Designing a minibinder against a GreA/GreB domain protein

The target is an Oceanospirillales protein containing a C-terminal domain of the GreA/GreB transcription elongation factor family.

Target sequence: MNKHALKDALLAALDAEINAALSSASTAHATASDANNKPENKYDTLALEAAYLAHGQSERILELQQRRIQLARWPIPVIEQDDVIRLGACITLIADDDTERTVFIAPVGGHQIESHGIKILVVSPDTPLAKVLIGKSLDDEAALTLSGRKQNWQITDIN

The binder is a 65-residue miniprotein with two helices joined by a loop.

Starting binder: SNEERRKRREEIHADFKAAQDSSMKRRRDLIKEADDPADKEVAKQTKEFFKPVFEDQLEEIDKLQ

Predicted structure:
Amino acid sequence: MNKHALKDALLAALDAEINAALSSASTAHATASDANNKPENKYDTLALEAAYLAHGQSERILELQQRRIQLARWPIPVIEQDDVIRLGACITLIADDDTERTVFIAPVGGHQIESHGIKILVVSPDTPLAKVLIGKSLDDEAALTLSGRKQNWQITDIN
Amino acid sequence: SNEERRKRREEIHADFKAAQDSSMKRRRDLIKEADDPADKEVAKQTKEFFKPVFEDQLEEIDKLQ
């Protein structure tokens, strides 16, 4: 697994998310400016709603940009098959039904990326999935119950 | 009362002004933290986008008084 390519794909996903959020903010501001110029739309609630929306959009974009910088600075650790799973590990899981899943634990998660035809779920260390994986070793089992559904996996690769 | 409504509006304006000033400071800090020139440029562009947006909002809030 080329973890530098995974990091680059994750950076690109953050860039796309930042650009989409900026586009949404630009549209929302243009809409609010048009409404403010119409006499029938000068009510207290419209101005306050626009201000709260813009504040939320600004905070979201700041958060995404901070995550991008954090990720860009993060040196990817060298992790061997006989290491315990930790931040920076790329893990292969096999479920009871033989379904294979690849997970990358990175400082910024919540993305699915693709590398060489393989879909990779990127999770941060504070997610339920990462919490059950961190500290585990090759050939260990991990289990997680989400939304009432129990999932069991065996750890078949760590890199 | 009219005085209570006026005081609440002044508090709302002050709250937004403080939040906006904090946001702009964090954006300046973000520009300093970014190592890559492309990241610095995007951070500068977002700051330049939100500055007039925030100014417009305070202006509209002032009109409510």
């Amino acid at each position: 697994m080329n973890k530098h390519a995974l990091k680059d794909a994750l950076l690109a996903a953050l860039d796309a998310e930042i650009n989409a959020a900026l586009s949404s903010a630009s549209t929302a501001h243009a809409t609010a400016s048009d409404a403010n110029n119409k006499p029938e739309n000068k009510y207290d609630t419209l101005a306050l709603e626009a201000a709260y929306l813009a504040h939320g959009q600004s905070e979201r974009i700041l958060e995404l940009q901070q995550r991008r910088i954090q990720l860009a600075r993060w040196p990817i650790p060298v992790i061997e098959q006989d290491d315990v799973i930790r931040l920076g590990a790329c893990i292969t899981l096999i479920a009871d039904d033989d379904t294979e899943r690849t997970v990358f634990i990175a400082p910024v998660g919540g993305h699915q990326i693709e590398s060489h035809g393989i879909k990779i779920l990127v999770v941060s260390p504070d997610t339920p999935l990462a919490k059950v994986l961190i500290g585990k070793s090759l050939d260990d089992e991990a289990a997680l119950t989400l939304s009432g559904r129990k999932q069991n996996w065996q750890i078949t690769d760590i890199n | 009362s009219n005085e209570e409504r006026r005081k609440r509006r002044e508090e709302i304006h002050a709250d937004f002004k403080a939040a906006q000033d904090s946001s702009m400071k964090r954006r300046r800090d973000l520009i300093k933290e970014a190592d890559d020139p492309a990241d610095k440029e995007v951070a500068k562009q977002t700051k330049e986008f939100f500055k007039p947006v925030f100014e417009d909002q305070l202006e509209e809030i002032d009109k409510l008084q």

The site is a helical surface spanning target residues Leu22 to Arg73, with a mix of nonpolar, polar and charged side chains. All structures and binding effects here come from computation, not measurement. Mutations are always in the binder, and each design is made from and compared with the reference, the best design so far.

1. R26W/R27Q/F49A. Binder Arg26 forms a salt bridge with target Glu59, Arg27 hydrogen-bonds to target Ser58 and Gln65, and both lean on target Leu62. Binder Phe49 covers target Ala25 and Ser26. What is the predicted binding consequence? Result: Decline, and a large one. No reliable binding arrangement emerges. Losing two positive charges and an aromatic ring together may remove too much, but the blame cannot be divided.

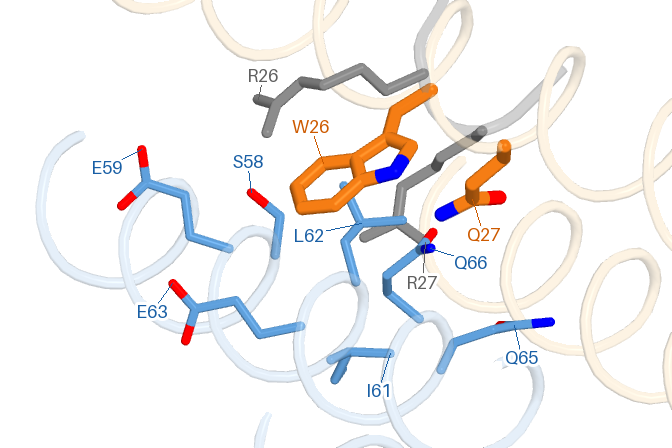
R27Q and R26W near target Ser58, Glu59, Leu62 and Gln65, with old side chains gray, new ones orange and target residues blue. Only one of the repeated predictions is pictured each time, with dashes for its possible hydrogen bonds; the text goes by what most predictions agree on, which may be fewer bonds.

2. L30E/F50L. Binder Leu30 rests against target Gln65, Gln66 and Ile69, and binder Phe50 against target Gln57, Ser58 and Ile61. Is this predicted to make a weaker binder? Result: Yes, much weaker. The model cannot place it with confidence. A charge at a nonpolar contact and a smaller side chain at position 50 could each spoil the fit.

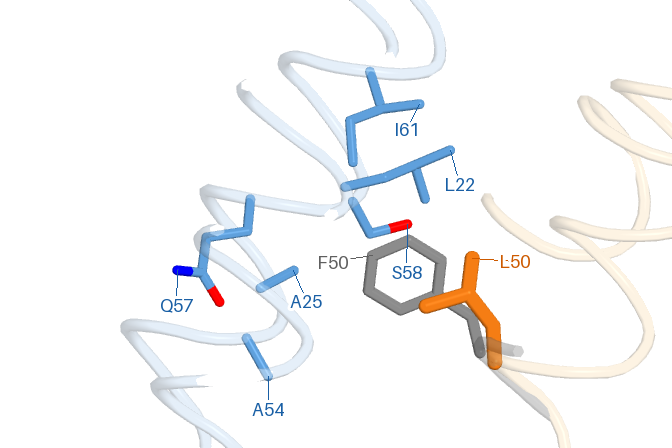
F50L laid onto the earlier design's pose, near target Ala25, Gln57, Ser58 and Ile61.

3. E33D/E60R. In the loopward end of the binder's first helix, Glu33 makes a backbone hydrogen bond to target Arg73. Glu60, in the second helix, touches target Asn36. Would this be a step backward in predicted binding? Result: No, more like standing still. Asp33 keeps the bond and adds a salt bridge to Arg73, while Arg60 only grazes the target. Binder Asp56 loses its hydrogen bond to target His29. The gains and losses may cancel, or all may be minor.

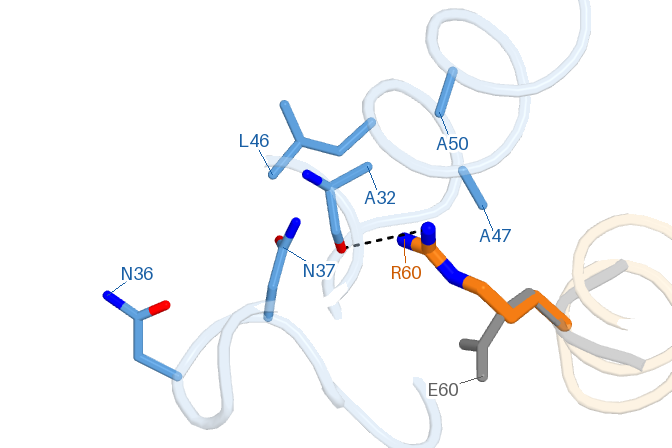
E60R near target Ala32, Asn36, Asn37 and Ala47.

4. F50I/V53R. Binder Phe50 lies against target Gln57, Ser58 and Ile61, and nearby Val53 against target His29. Is this variant predicted to improve on the reference? Result: No, a long step backward. The binder shifts, Ile50 meets target His55 instead, and Arg53 finds no lasting partner. The salt bridge from binder Arg26 to target Glu59 also breaks. The original nonpolar pair probably helps hold the helices in register with the target.

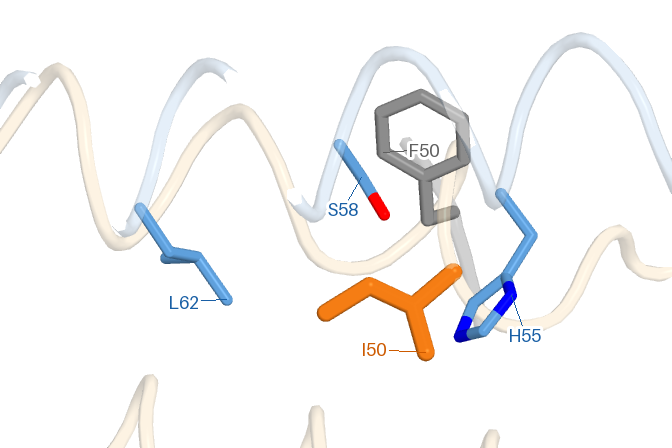
F50I near target His55, Ser58 and Leu62, with the old binder laid onto the new pose.

5. R9G/F16I. Both sit in the binder's first helix, where Arg9 has no regular target partner and Phe16 covers target Ala51 and Tyr52. What, is the expected effect on binding? Result: None, or close to it. Ile16 keeps Ala51 but loses Tyr52, and binder Ile61 picks up target Leu48. A smaller nonpolar side chain seems sufficient at position 16.

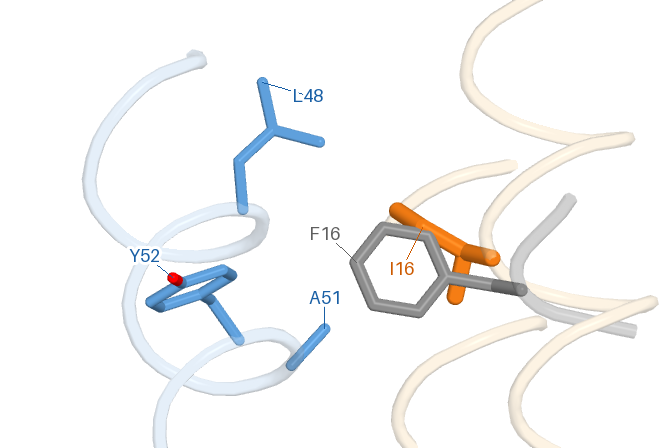
F16I near target Leu48, Ala51 and Tyr52.

6. R26Y/D56Y/E60Y. Binder Arg26 pairs with target Glu59 and touches Leu62, binder Asp56 hydrogen-bonds to target His29, and binder Glu60 touches target Asn36. Do three tyrosines weaken predicted binding? Result: Yes, it is weaker. Tyr26 meets target Leu62 and Gln66, Tyr56 meets Ala35, and Tyr60 meets Asn41 and Ala47. The new packing apparently fails to repay the lost polar contacts. The Glu59 salt bridge is a likelier loss to matter than the His29 bond, which design 3 sheds with little effect.

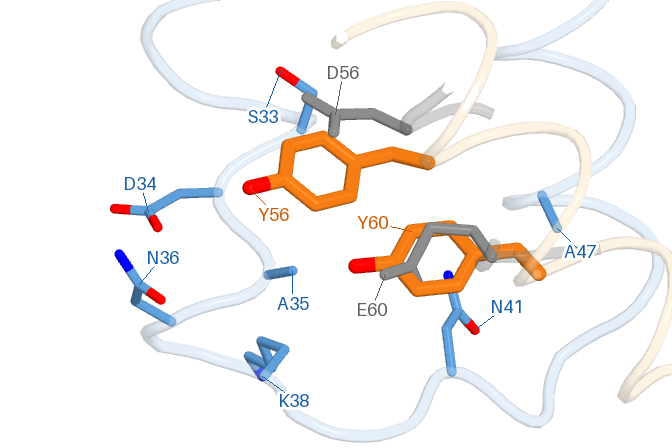
E60Y and D56Y near target Ala35, Asn36, Asn41 and Ala47.

7. F54L/Q57F. On the binder's second helix, Phe54 touches target Ser58 and Gln57 touches target Ala51. Would this set the binder back, as modelled? Result: Yes, binding worsens. Leu54 moves to target Ala54, and Phe57 spreads over target Ala50, Ala51 and Ala54. Binder Thr46 loses target Leu22. The contacts do not clearly explain the decline, though a bulky ring on this alanine patch may disturb the seating of the helix.

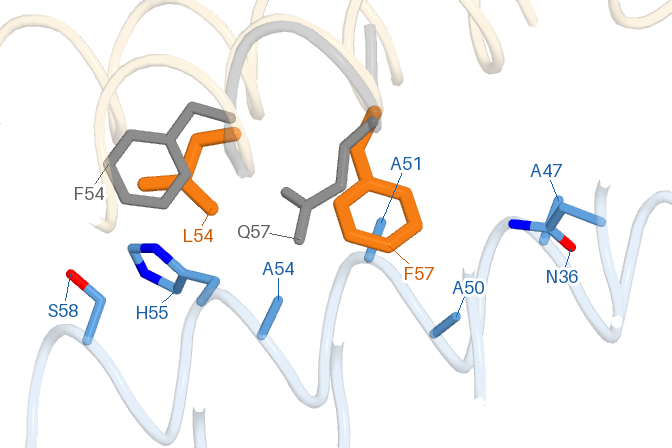
Q57F and F54L near target Ala50, Ala51, Ala54 and Ser58.

8. S23D/V53I. Binder Ser23 hydrogen-bonds to target Ser58, and binder Val53 rests on target His29. Does the prediction put this variant ahead of the reference? Result: No, roughly equal. Asp23 and Ile53 keep the same partners. Aspartate can accept a hydrogen bond from serine, and isoleucine is branched and nonpolar like valine, so both plausibly do the old jobs.

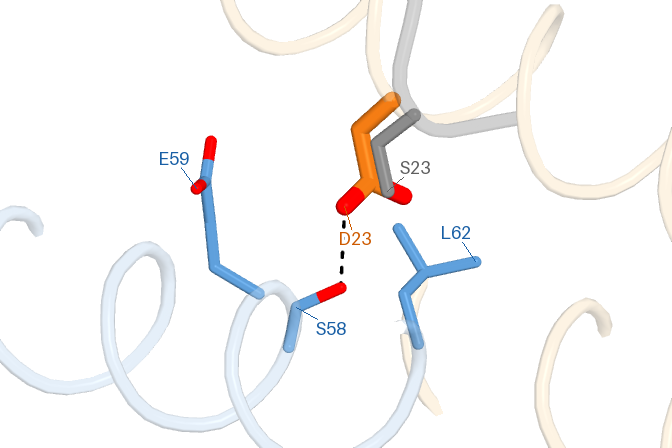
S23D near target Ser58, Glu59 and Leu62.

9. Q57N/L64M. Binder Gln57 touches target Ala51, while Leu64, in the binder's tail, lies on target Asp44, Ala47 and Leu48. Which word describes the computed change in binding? Result: Improvement. Asn57 keeps Ala51, and Met64 keeps Ala47 and Leu48. Neither gains a partner, so the contacts leave the gain unexplained, although a shorter amide or a more flexible nonpolar chain may fit better. This design becomes the reference, carrying both mutations forward.

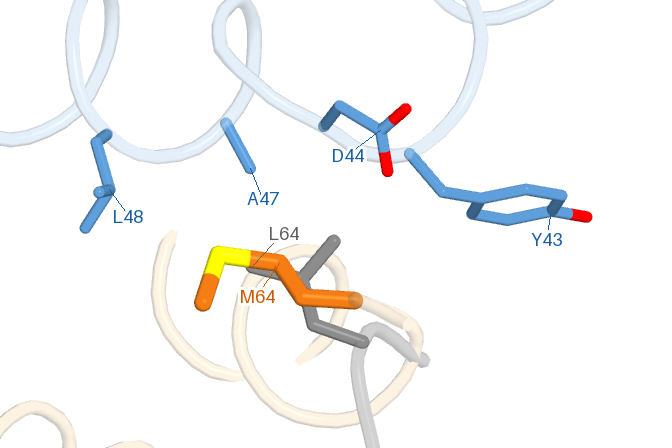
L64M near target Asp44, Ala47 and Leu48.

10. N2P/R26K/E55D. Binder Asn2 and Glu55 make no consistent contact with the target, whereas Arg26 engages target Glu59 and Leu62. Is the variant expected to bind more weakly? Result: No, binding is essentially unchanged. Lys26 preserves both contacts, and Pro2 and Asp55 remain uninvolved. Position 26 appears content with either long, positively charged side chain.

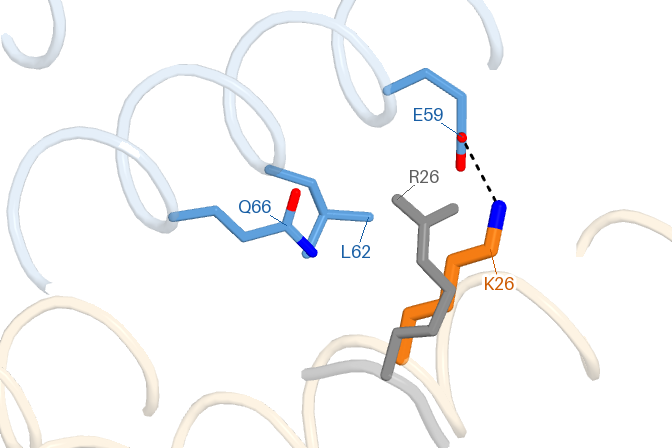
R26K near target Glu59, Leu62 and Gln66.

11. R27K/E33M/D35S. Binder Arg27 hydrogen-bonds to target Ser58 and Gln65 and touches Leu62. In the current reference, binder Glu33 and the loop residue Asp35 both form salt bridges with target Arg73. Would predicted binding lose ground? Result: Yes, it worsens sharply. No trustworthy pose is found. Arg73 is deprived of both acidic partners, and lysine may not reproduce arginine's hydrogen bonds. Either change could be responsible.

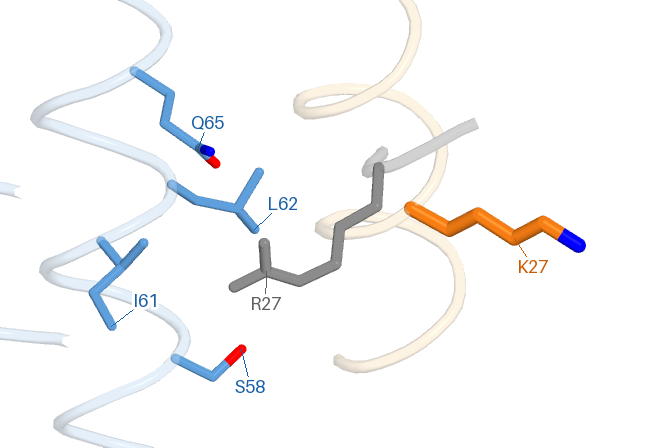
R27K laid onto the earlier design's pose, near target Ser58, Leu62 and Gln65.

12. D39E/V53T. Binder Asp39 forms a salt bridge with target Arg68, and binder Val53 lies against target His29. Is this a predicted advance on the reference? Result: No, a big step backward. The binder slides to a new position. Glu39 retains Arg68 and reaches target Gln65 and Ile69, but Thr53 leaves His29 for target Ala32. As in design 4, a polar residue at 53 accompanies a shift, suggesting that this spot prefers nonpolar side chains. The longer acid at 39 may also contribute.

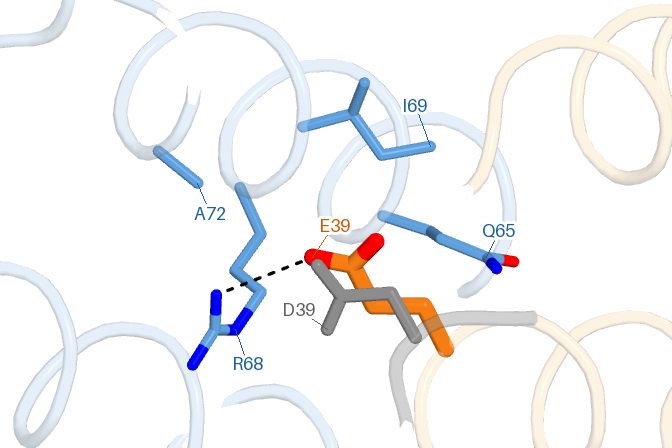
D39E near target Gln65, Arg68 and Ile69.

13. F16Y/D39Y/A43Q. Binder Phe16 covers target Ala51 and Tyr52, binder Asp39 pairs with target Arg68, and binder Ala43 just brushes target Gln65. What verdict sums up the modelled effect on binding? Result: Decline, a steep one. The complex has no dependable structure. Tyrosine cannot replace the charge facing Arg68, and all three side chains grow, so crowding is also possible.

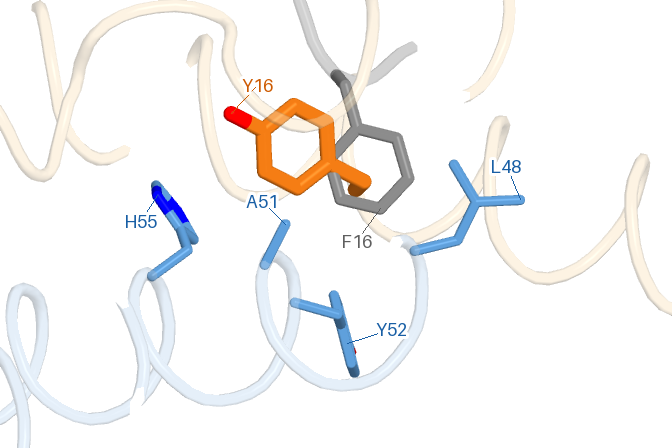
F16Y near target Leu48, Ala51, Tyr52 and His55.

14. A34F/T46Y. Ala34, in the binder's loop, touches target Ile69, while binder Thr46 touches target Leu22 and hydrogen-bonds to target Gln65. Do these rings make for a weaker predicted binder? Result: Yes, far weaker. Phe34 only skims target Arg73, Tyr46 holds no stable contact, and binder Leu30 loses target Gln65. One or both rings are probably too large for places where small residues let the helices approach closely.

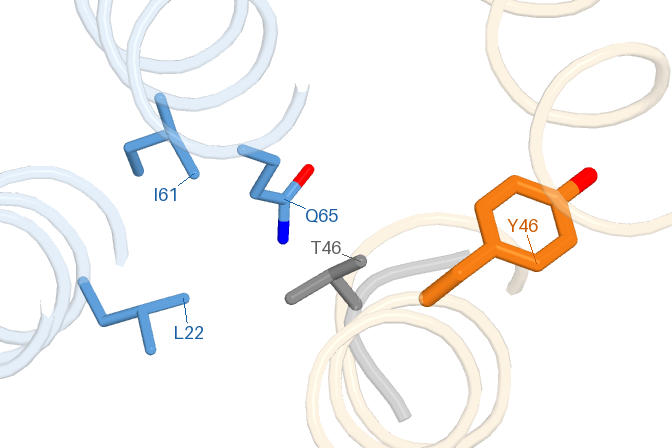
T46Y near target Leu22, Ile61 and Gln65.

15. R27Q/F50L/I61V. Binder Arg27 engages target Ser58, Leu62 and Gln65. Binder Phe50 contacts target Ala25, Gln57, Ser58 and Ile61, and the binder's own Ile61 grazes target Ala47 and Ala51. Would this be a step back in computed binding? Result: Yes, binding worsens greatly. The binder's placement is too uncertain to read. R27Q and F50L each appear in an earlier design with a large predicted loss, which casts suspicion on both without isolating either.

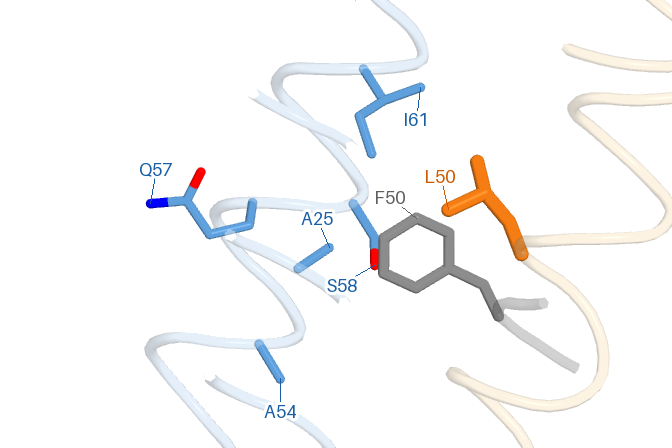
F50L near target Ala25, Gln57, Ser58 and Ile61.

16. R27Y/A43V/V53I. Binder Arg27 hydrogen-bonds to target Gln65 and to both the backbone and side chain of target Ser58, and leans on Leu62. Binder Ala43 brushes target Gln65, and binder Val53 rests on target His29. Is this variant predicted to improve on the reference? Result: Yes, an improvement. Tyr27 keeps both Ser58 bonds and the Leu62 contact, giving up Gln65. Val43 lightly touches target Gln65 and Ile69, and Ile53 stays on His29. Tyrosine's hydroxyl and broad ring may supply what matters about arginine here, without the charge. V53I is part of the neutral design 8, hinting that the gain lies elsewhere, but no mutation can claim it alone. All three enter the reference.

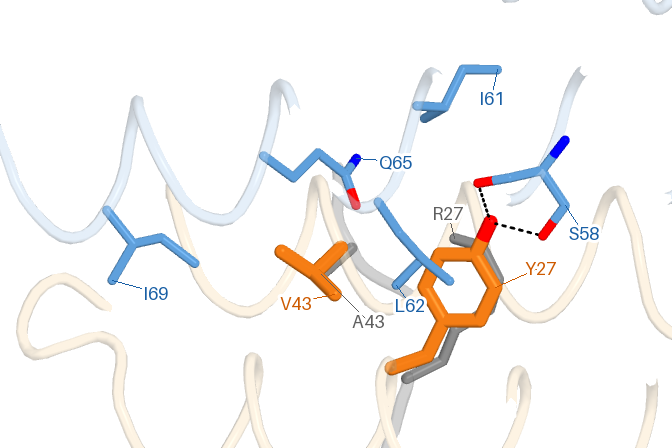
R27Y and A43V near target Ser58, Leu62, Gln65 and Ile69.

The best design overall is design 16, which carries R27Y/A43V/V53I/Q57N/L64M. It is predicted to bind better than the starting binder, with a confidently modelled interface.

Final binder: SNEERRKRREEIHADFKAAQDSSMKRYRDLIKEADDPADKEVVKQTKEFFKPIFEDNLEEIDKMQ

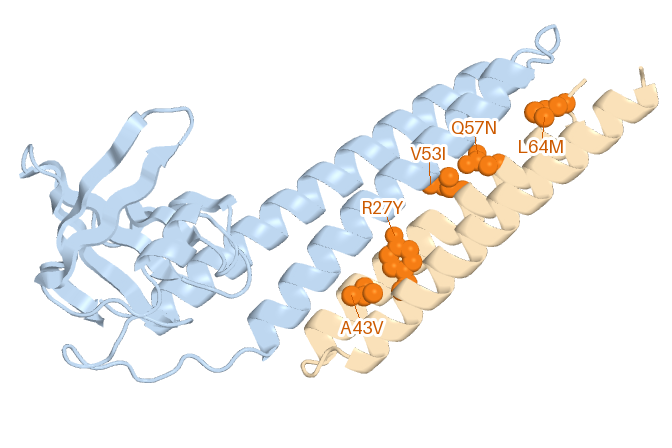
The whole final complex, with the target pale blue, the binder pale orange and side chains that differ from the start shown as orange spheres.

What does this target want from a binder? Because the mutations come in groups, the preferences are inferences. At the center, the predictions favor Phe50 against target Ala25, Gln57, Ser58 and Ile61, flanked by Phe49 and Phe54, with valine or isoleucine at 53 on target His29. At position 27 they favor a large side chain, tyrosine or arginine, that hydrogen-bonds to target Ser58 while covering Leu62. Binder Leu30 and Thr46 complete the packing around target Gln65.

The predictions also favor matched charges: arginine or lysine at binder position 26 for target Glu59, Asp39 for target Arg68, and Asp35 for target Arg73. At the other end of the site, they favor a nonpolar residue at 16 and a compact one at 57 beside target Ala51, with Met64 on target Ala47 and Leu48.

The changes to avoid, judging by the predictions, are shrinking Phe50, making position 53 polar, removing those salt bridges, and placing aromatic rings at binder positions 34, 46 or 57.